Client: The target is the mitochondrial Cx9C motif-containing protein 4 from Dothideomycetes: MTRPEDGLKSEPPCHPQACAIQDCIQKNNYKEEKCQKQIDALYECCNLFYKKEGDEASTVSCPKANLLRLKMKQRSEGIK

The starting nanobody is: EVQLVESGGGLVQPGGSLTLSCAASGSVSSIVFMAWYRQAPGKKRELVAGILSTGGTNYMDSVKGRFTISRDNAKNSVYLQMNSLRAEDTAVYYCAAFDIFSPSNKYWGQGTLVTVSS

Folding the sequences together gives this model.
Amino acid sequence: MTRPEDGLKSEPPCHPQACAIQDCIQKNNYKEEKCQKQIDALYECCNLFYKKEGDEASTVSCPKANLLRLKMKQRSEGIK
Amino acid sequence: EVQLVESGGGLVQPGGSLTLSCAASGSVSSIVFMAWYRQAPGKKRELVAGILSTGGTNYMDSVKGRFTISRDNAKNSVYLQMNSLRAEDTAVYYCAAFDIFSPSNKYWGQGTLVTVSS
Repeated sequence: MTRPEDGLKSEPPCHPQACAIQDCIQKNNYKEEKCQKQIDALYECCNLFYKKEGDEASTVSCPKANLLRLKMKQRSEGIK
Repeated sequence: EVQLVESGGGLVQPGGSLTLSCAASGSVSSIVFMAWYRQAPGKKRELVAGILSTGGTNYMDSVKGRFTISRDNAKNSVYLQMNSLRAEDTAVYYCAAFDIFSPSNKYWGQGTLVTVSS
């Protein structure tokens, strides 16, 4: 299991997690519901990125910090 | 955050051709894939063809060799070239986009009707 902090060492930050989503979608015939673990892994990496670099930082692999928090909240509530 | 506008549907005879177009606007840089789905009366909506932002494509078996999905990055548009149309291709065709960075993950157009009839 790739740890979220390992993605922070990549250029751009979190790029491996973004690539994993693309690979998962291609392998699963565009059934994104089968790729939720990869999507969550990207969100975790992005969350650590903003904790380390601050909300004003950016990487092409991550949404803006406020949107990231909204998406993570929605997913935790939807799972329940 | 992403808006999809479809065009190109219509009435065509069996064996004929149509090109469907879907233009994406808004925050399009975070779209992971775009795709065409179709839904015939009384049937479930089904994936027809998809294209990843990285260029990979996928087709349902019954359309392979007849349909081609492509994209124009300058216009943020995807196209479905439909050749050798058959009566079973009659359906409402929907453009969809999957965007993991927007408040909604999946966006749908309003649909465009394709009727294949002699």

Consultant: Every verdict on binding comes from a predicted interface score, and the structures too are computed rather than measured.

Client: Numbering straight along each chain, the first mutant is I100P. In CDR3, I100 rests on target I39 and makes a backbone hydrogen bond to target Y43.

Consultant: It is predicted to be beneficial and becomes the working design. Proline keeps both contacts, while binder F101 gains packing on target Y43 and binder N58 a hydrogen bond to target N29. The ring may steady the loop in a suitable shape.

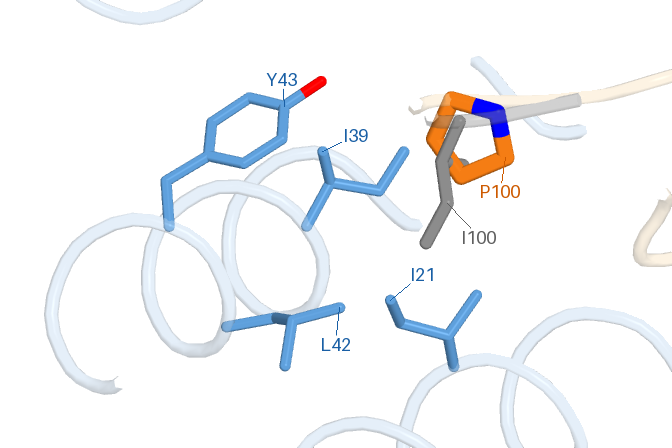
I100P, with the old side chain gray, the new one orange, and target I21, I39, L42 and Y43 blue. Only one of the repeated predictions is pictured each time, with dashes for its possible hydrogen bonds; some don't hold up in repeat predictions, and the text doesn't count them.

Client: What about F33Y/F98L/P100Y? F33 in CDR1 lies against target I25 and Y30, F98 in CDR3 against E32 and I39, and P100 meets I39 and Y43.

Consultant: This ranks worse than the working design. Y33 adds a hydrogen bond to target E32, but L98 loses target I39, and Y100 packs against target I21 and L42 instead. Binder N105 also loses its bond to target K71. CDR3 probably fits less well, though no single edit can be blamed.

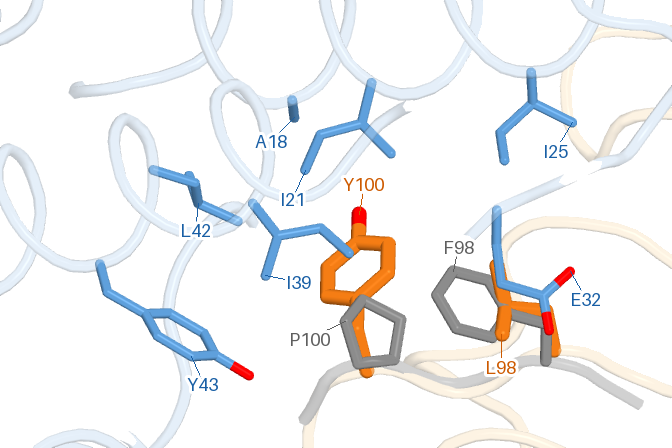
P100Y and F98L near target I21, E32, I39, L42 and Y43.

Client: And V28I/T54G/N105D? V28 has no lasting contact, T54 in CDR2 touches and hydrogen-bonds target Q22, and N105 bonds to target K71.

Consultant: The set is predicted to be neutral and is not kept. I28 stays out of contact, G54 bonds to target Q22 through its backbone, and D105 forms a salt bridge with target K71. These polar contacts may simply substitute for the old ones.

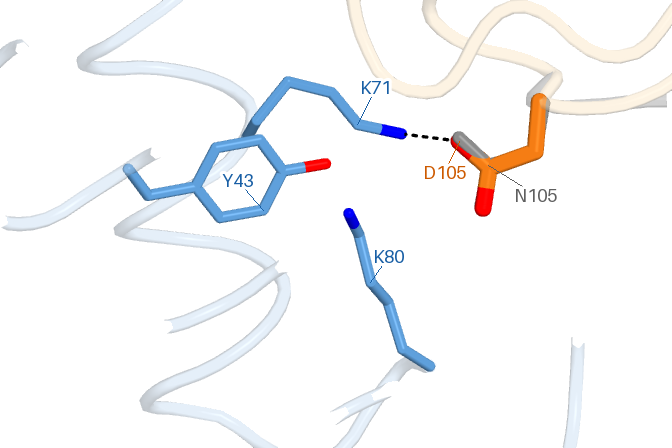
N105D with target Y43, K71 and K80.

Client: How does F98H/F101M/S102D fare? F98 covers target E32 and I39, F101 sits among target L42, Y43 and S61 to P63, and the S102 backbone bonds to target K71.

Consultant: It is a far poorer predicted binder. No reliable arrangement of the complex emerges, so new contacts are unknown. Replacing both phenylalanines may cost too much hydrophobic packing.

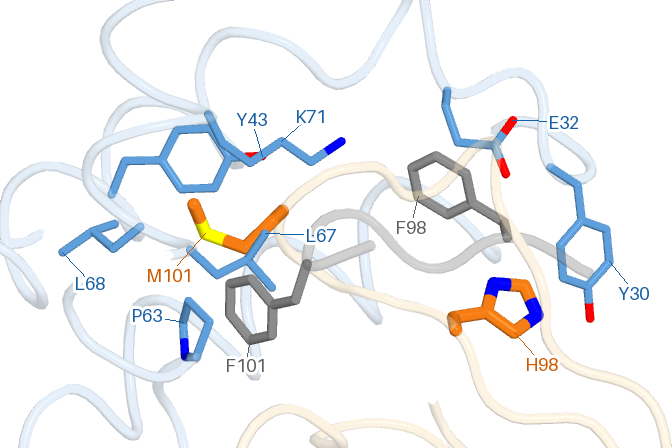
F101M and F98H with target Y30, E32, Y43, P63 and L67.

Client: What does S102L do, at that same backbone link to target K71?

Consultant: It ranks about level, so the working design stands. The bond survives, as suits a main-chain contact. Packing of binder P100 on target I39 and binder F101 on target Y43 lapses, apparently at little cost.

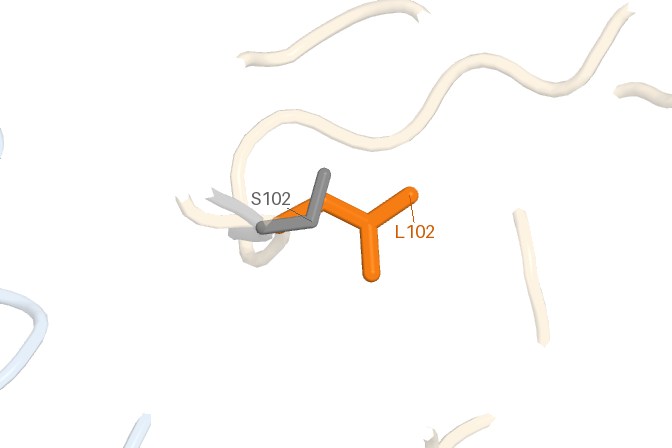
S102L, with no target residue near enough to draw.

Client: Next is F33R/I51L/F98Y. The phenylalanines cover target I25, Y30, E32 and I39, and the I51 backbone bonds to target Y30.

Consultant: It underperforms badly in silico, and the binder cannot be placed with confidence. A charge and a hydroxyl near the target's isoleucines could be costly to bury, but the edits are not separated.

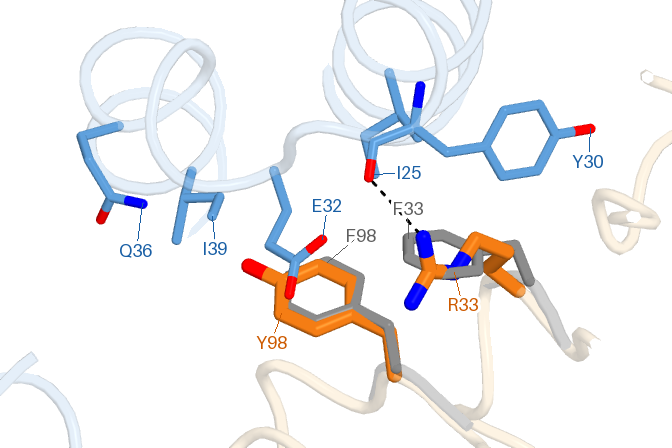
F98Y and F33R with target I25, Y30, E32, Q36 and I39.

Client: And L52H/N58H/F98G? L52 nestles against target I25, Q26 and Y30, N58 meets target N29 and Y30, and F98 lies on target E32 and I39.

Consultant: This is far inferior by the score, with no trustworthy pose. Glycine removes an aromatic ring and histidine makes position 52 more polar, so lost hydrophobic packing is a plausible cause.

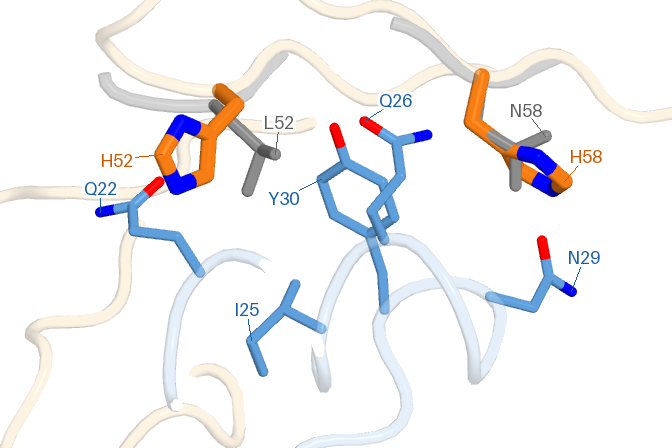
L52H and N58H laid onto the earlier design's pose, beside target Q22, I25, Q26, N29 and Y30.

Client: What of G50P/G56Q/S102N? Both CDR2 glycines make backbone bonds to target Y30, as S102 does to target K71.

Consultant: It is predicted to be deleterious. P50 leans on target Y30, but Q56 and N102 only graze the target, and binder I51 and L52 also lose their backbone bonds to that tyrosine. The glycines probably let CDR2 close around it.

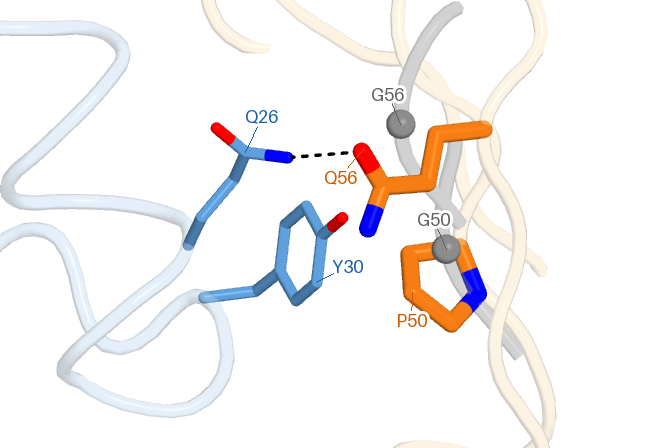
G56Q and G50P with target Q26 and Y30.

Client: How about D99S? This CDR3 aspartate has no consistent contact with the target.

Consultant: The ranking is essentially unchanged, and the edit is left out. Serine finds no partner either, which likely explains it, although binder P100 slips off target I39.

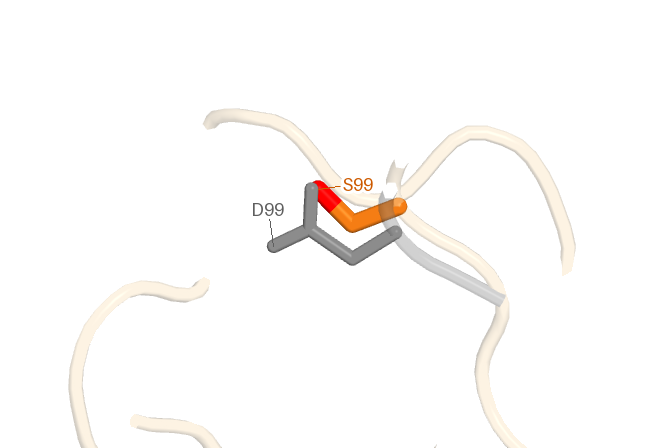
D99S, with no target residue within drawing range.

Client: And K106Q? K106 in CDR3 lies along target E32 and forms a salt bridge with it.

Consultant: That gives a poorer predicted binder. Glutamine hardly reaches target E32, and some CDR2 hydrogen bonds to target N29 and Y30 also go. Losing the positive charge is the simplest explanation.

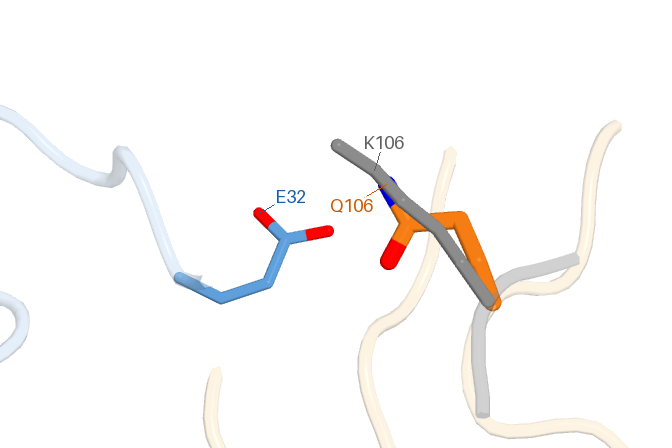
K106Q beside target E32.

Client: What happens with V32Q/I51W/L52M? V32 in CDR1 brushes target I21, Q22 and I25, I51 bonds to target Y30, and L52 contacts target I25, Q26 and Y30.

Consultant: It ranks far worse. The binder shifts: M52 sits on target C19 and Q22, W51 skims target Q22, and Q32 skims target V60 and S61. The backbone bonds from these CDR2 positions to target Y30 vanish, perhaps because bulky tryptophan distorts the loop.

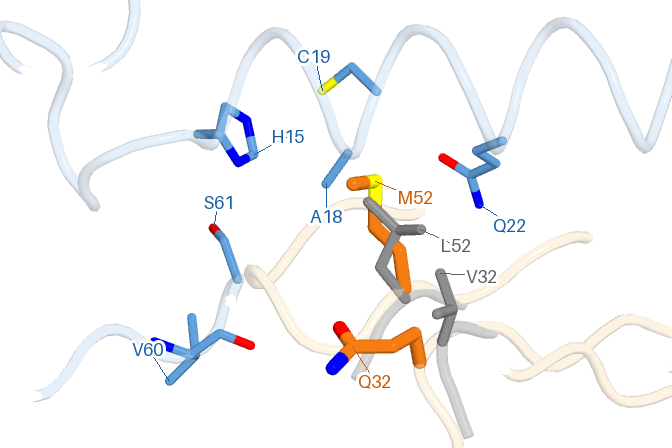
L52M and V32Q, with the old binder laid onto the new pose, near target C19, Q22, V60 and S61.

Client: What about F98R alone, replacing the ring on target E32 and I39?

Consultant: It is predicted to be strongly deleterious, leaving no dependable pose. Arginine might seem a match for the glutamate, but this site appears to need hydrophobic packing. That fits the poor showing of the other mutants that replace F98.

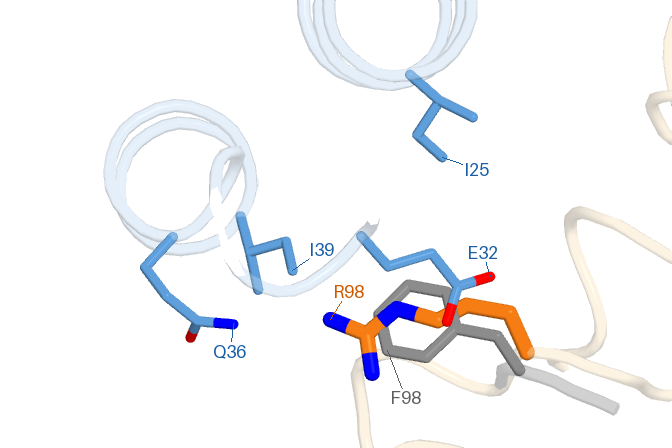
F98R with target I25, E32, Q36 and I39.

Client: And N58G/S102L/S104K? N58 bonds to target N29 and rests on Y30, S102 bonds to target K71, and S104 has no regular partner.

Consultant: It performs comparably in silico and is not adopted. G58 keeps only glancing contact, L102 retains the backbone bond, and K104 just reaches target K71. The N58 side chain seems dispensable, unless the other edits compensate.

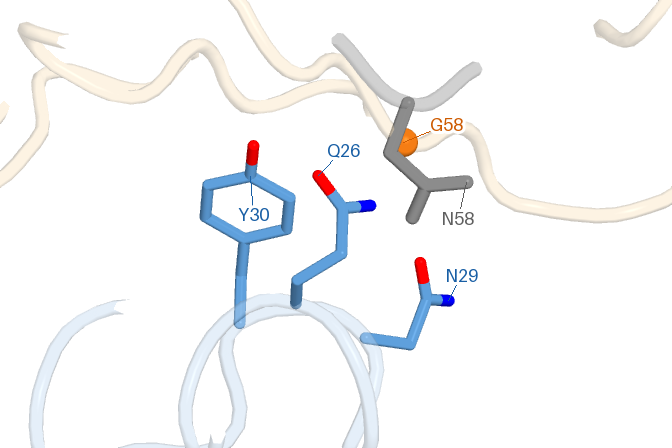
N58G with target Q26, N29 and Y30.

Client: How does L52S do, at the leucine against target I25, Q26 and Y30?

Consultant: It is much inferior by the score. Serine keeps the backbone bond to target Y30 and adds a hydrogen bond to Q26, but the packing disappears. Binder T54 and T57 also lose their bonds to target Q22 and Q26. Leucine's nonpolar bulk probably seats CDR2 on this helix.

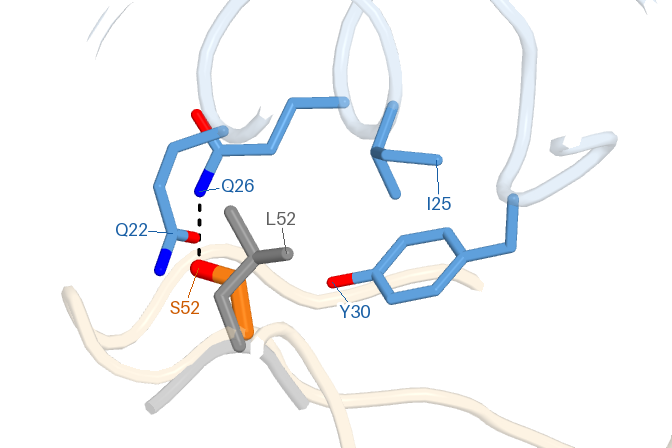
L52S with target Q22, I25, Q26 and Y30.

Client: And N58P, where asparagine meets target N29 and Y30?

Consultant: It underperforms in silico. Proline still touches target Y30, but the N29 bond goes, as do backbone bonds from binder G50 and T57. Since a mutant with glycine here holds level, proline's backbone constraint is a likelier cause than the missing amide.

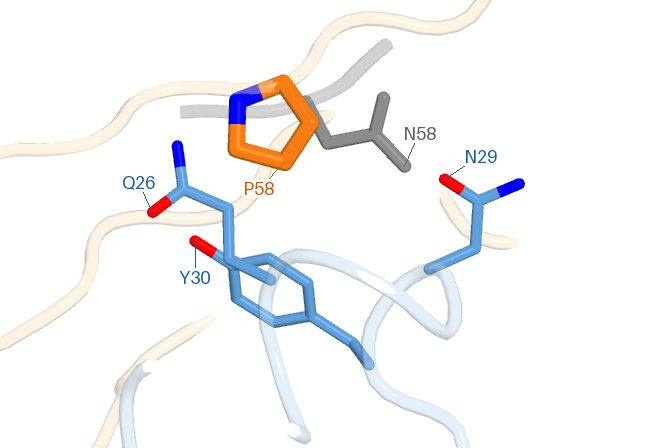
N58P with target Q26, N29 and Y30.

Client: What about M34T/F101L/S102L? M34 in CDR1 grazes target Y30, F101 contacts target L42, Y43 and S61 to P63, and S102 bonds to target K71.

Consultant: This is a far better predicted binder and becomes the working design. T34 has no steady contact, L101 keeps only target S61, C62 and P63, and L102 holds the backbone bond. Binder V32 replaces T54 in packing on target Q22, and binder P100 leaves target I39. The contacts do not explain so large a gain. S102L alone is neutral, which points to the other edits or the combination.

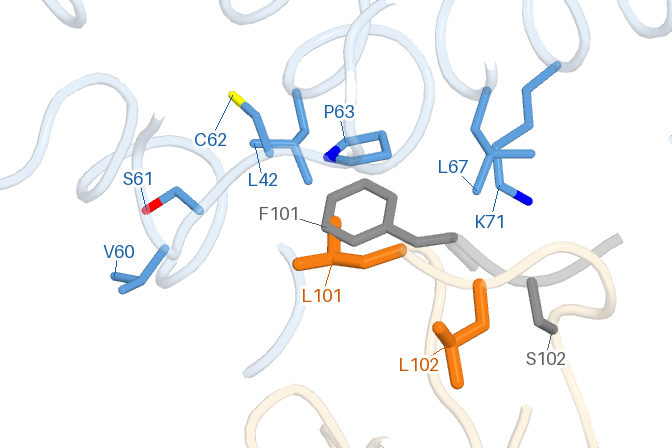
F101L and S102L with target L42, S61, C62, P63 and K71.

Client: From there, what does G56M/T57Y/P103W do? G56 and T57 make backbone bonds to target Y30 and Q26 respectively, and P103 in CDR3 rests on target L67.

Consultant: It ranks far worse than the new working design. W103 moves to target E32 and K71, Y57 bonds to target Y30 instead, and M56 makes only faint contact. Binder L52 and N105 lose hydrogen bonds. The larger side chains seem to push the binder out of position.

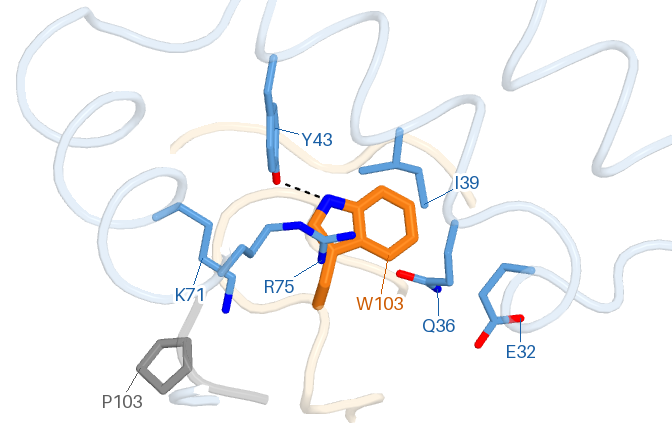
P103W, with the old binder laid onto the new pose, near target E32, Y43, K71 and R75.

Client: And K106R, at the salt bridge to target E32?

Consultant: It is predicted to be neutral, so lysine stays. Arginine preserves the bridge, and binder T54 regains packing on target Q22. Taken with K106Q, this suggests that charge matters more here than exact shape.

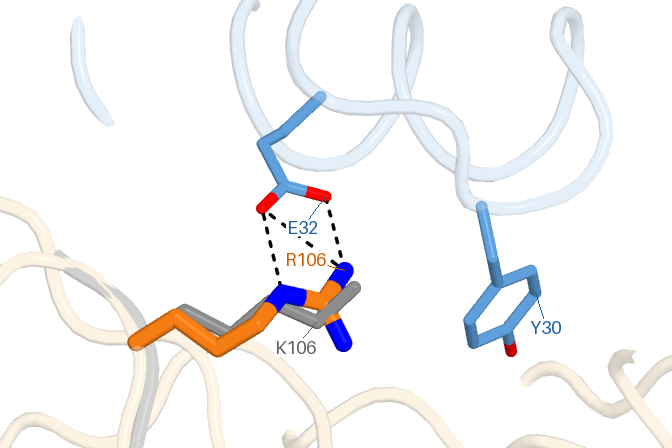
K106R with target Y30 and E32.

Client: Which design ranks best overall?

Consultant: The one carrying M34T/I100P/F101L/S102L, which is far superior to the start by the score and has a confidently predicted interface: EVQLVESGGGLVQPGGSLTLSCAASGSVSSIVFTAWYRQAPGKKRELVAGILSTGGTNYMDSVKGRFTISRDNAKNSVYLQMNSLRAEDTAVYYCAAFDPLLPSNKYWGQGTLVTVSS

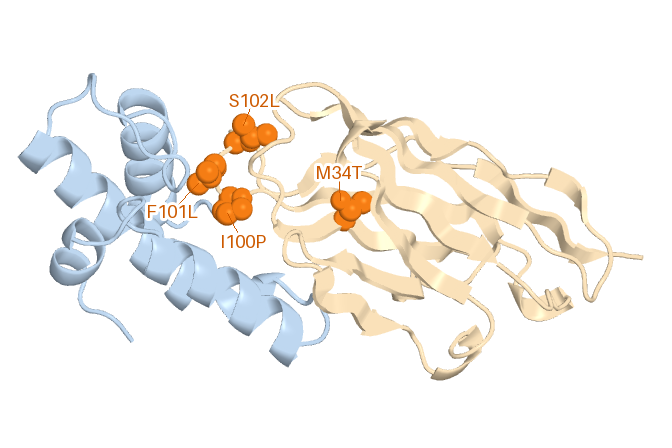
The final complex, with the target pale blue, the binder pale orange and side chains that differ from the start as orange spheres.

Client: So what does this target want from a binder?

Consultant: The predictions favor hydrophobic side chains over target I25, Y30 and I39. Single edits support binder L52 and F98 most clearly, with F33 likely contributing. They also favor a positive charge at binder 106 opposite target E32, and a CDR2 backbone that can bond to target Y30, probably helped by G50 and G56.

In CDR3 they favor proline at 100, and leucine at 101 against the target's S61 to P63 loop when it comes with T34 and L102. Binder positions 28, 54, 99, 102, 104 and 105 appear to tolerate some change. The predictions argue against polar or charged replacements at 52 and 98, proline at 58, losing the charge at 106, and sets of bulky edits around 51, 56, 57 and 103.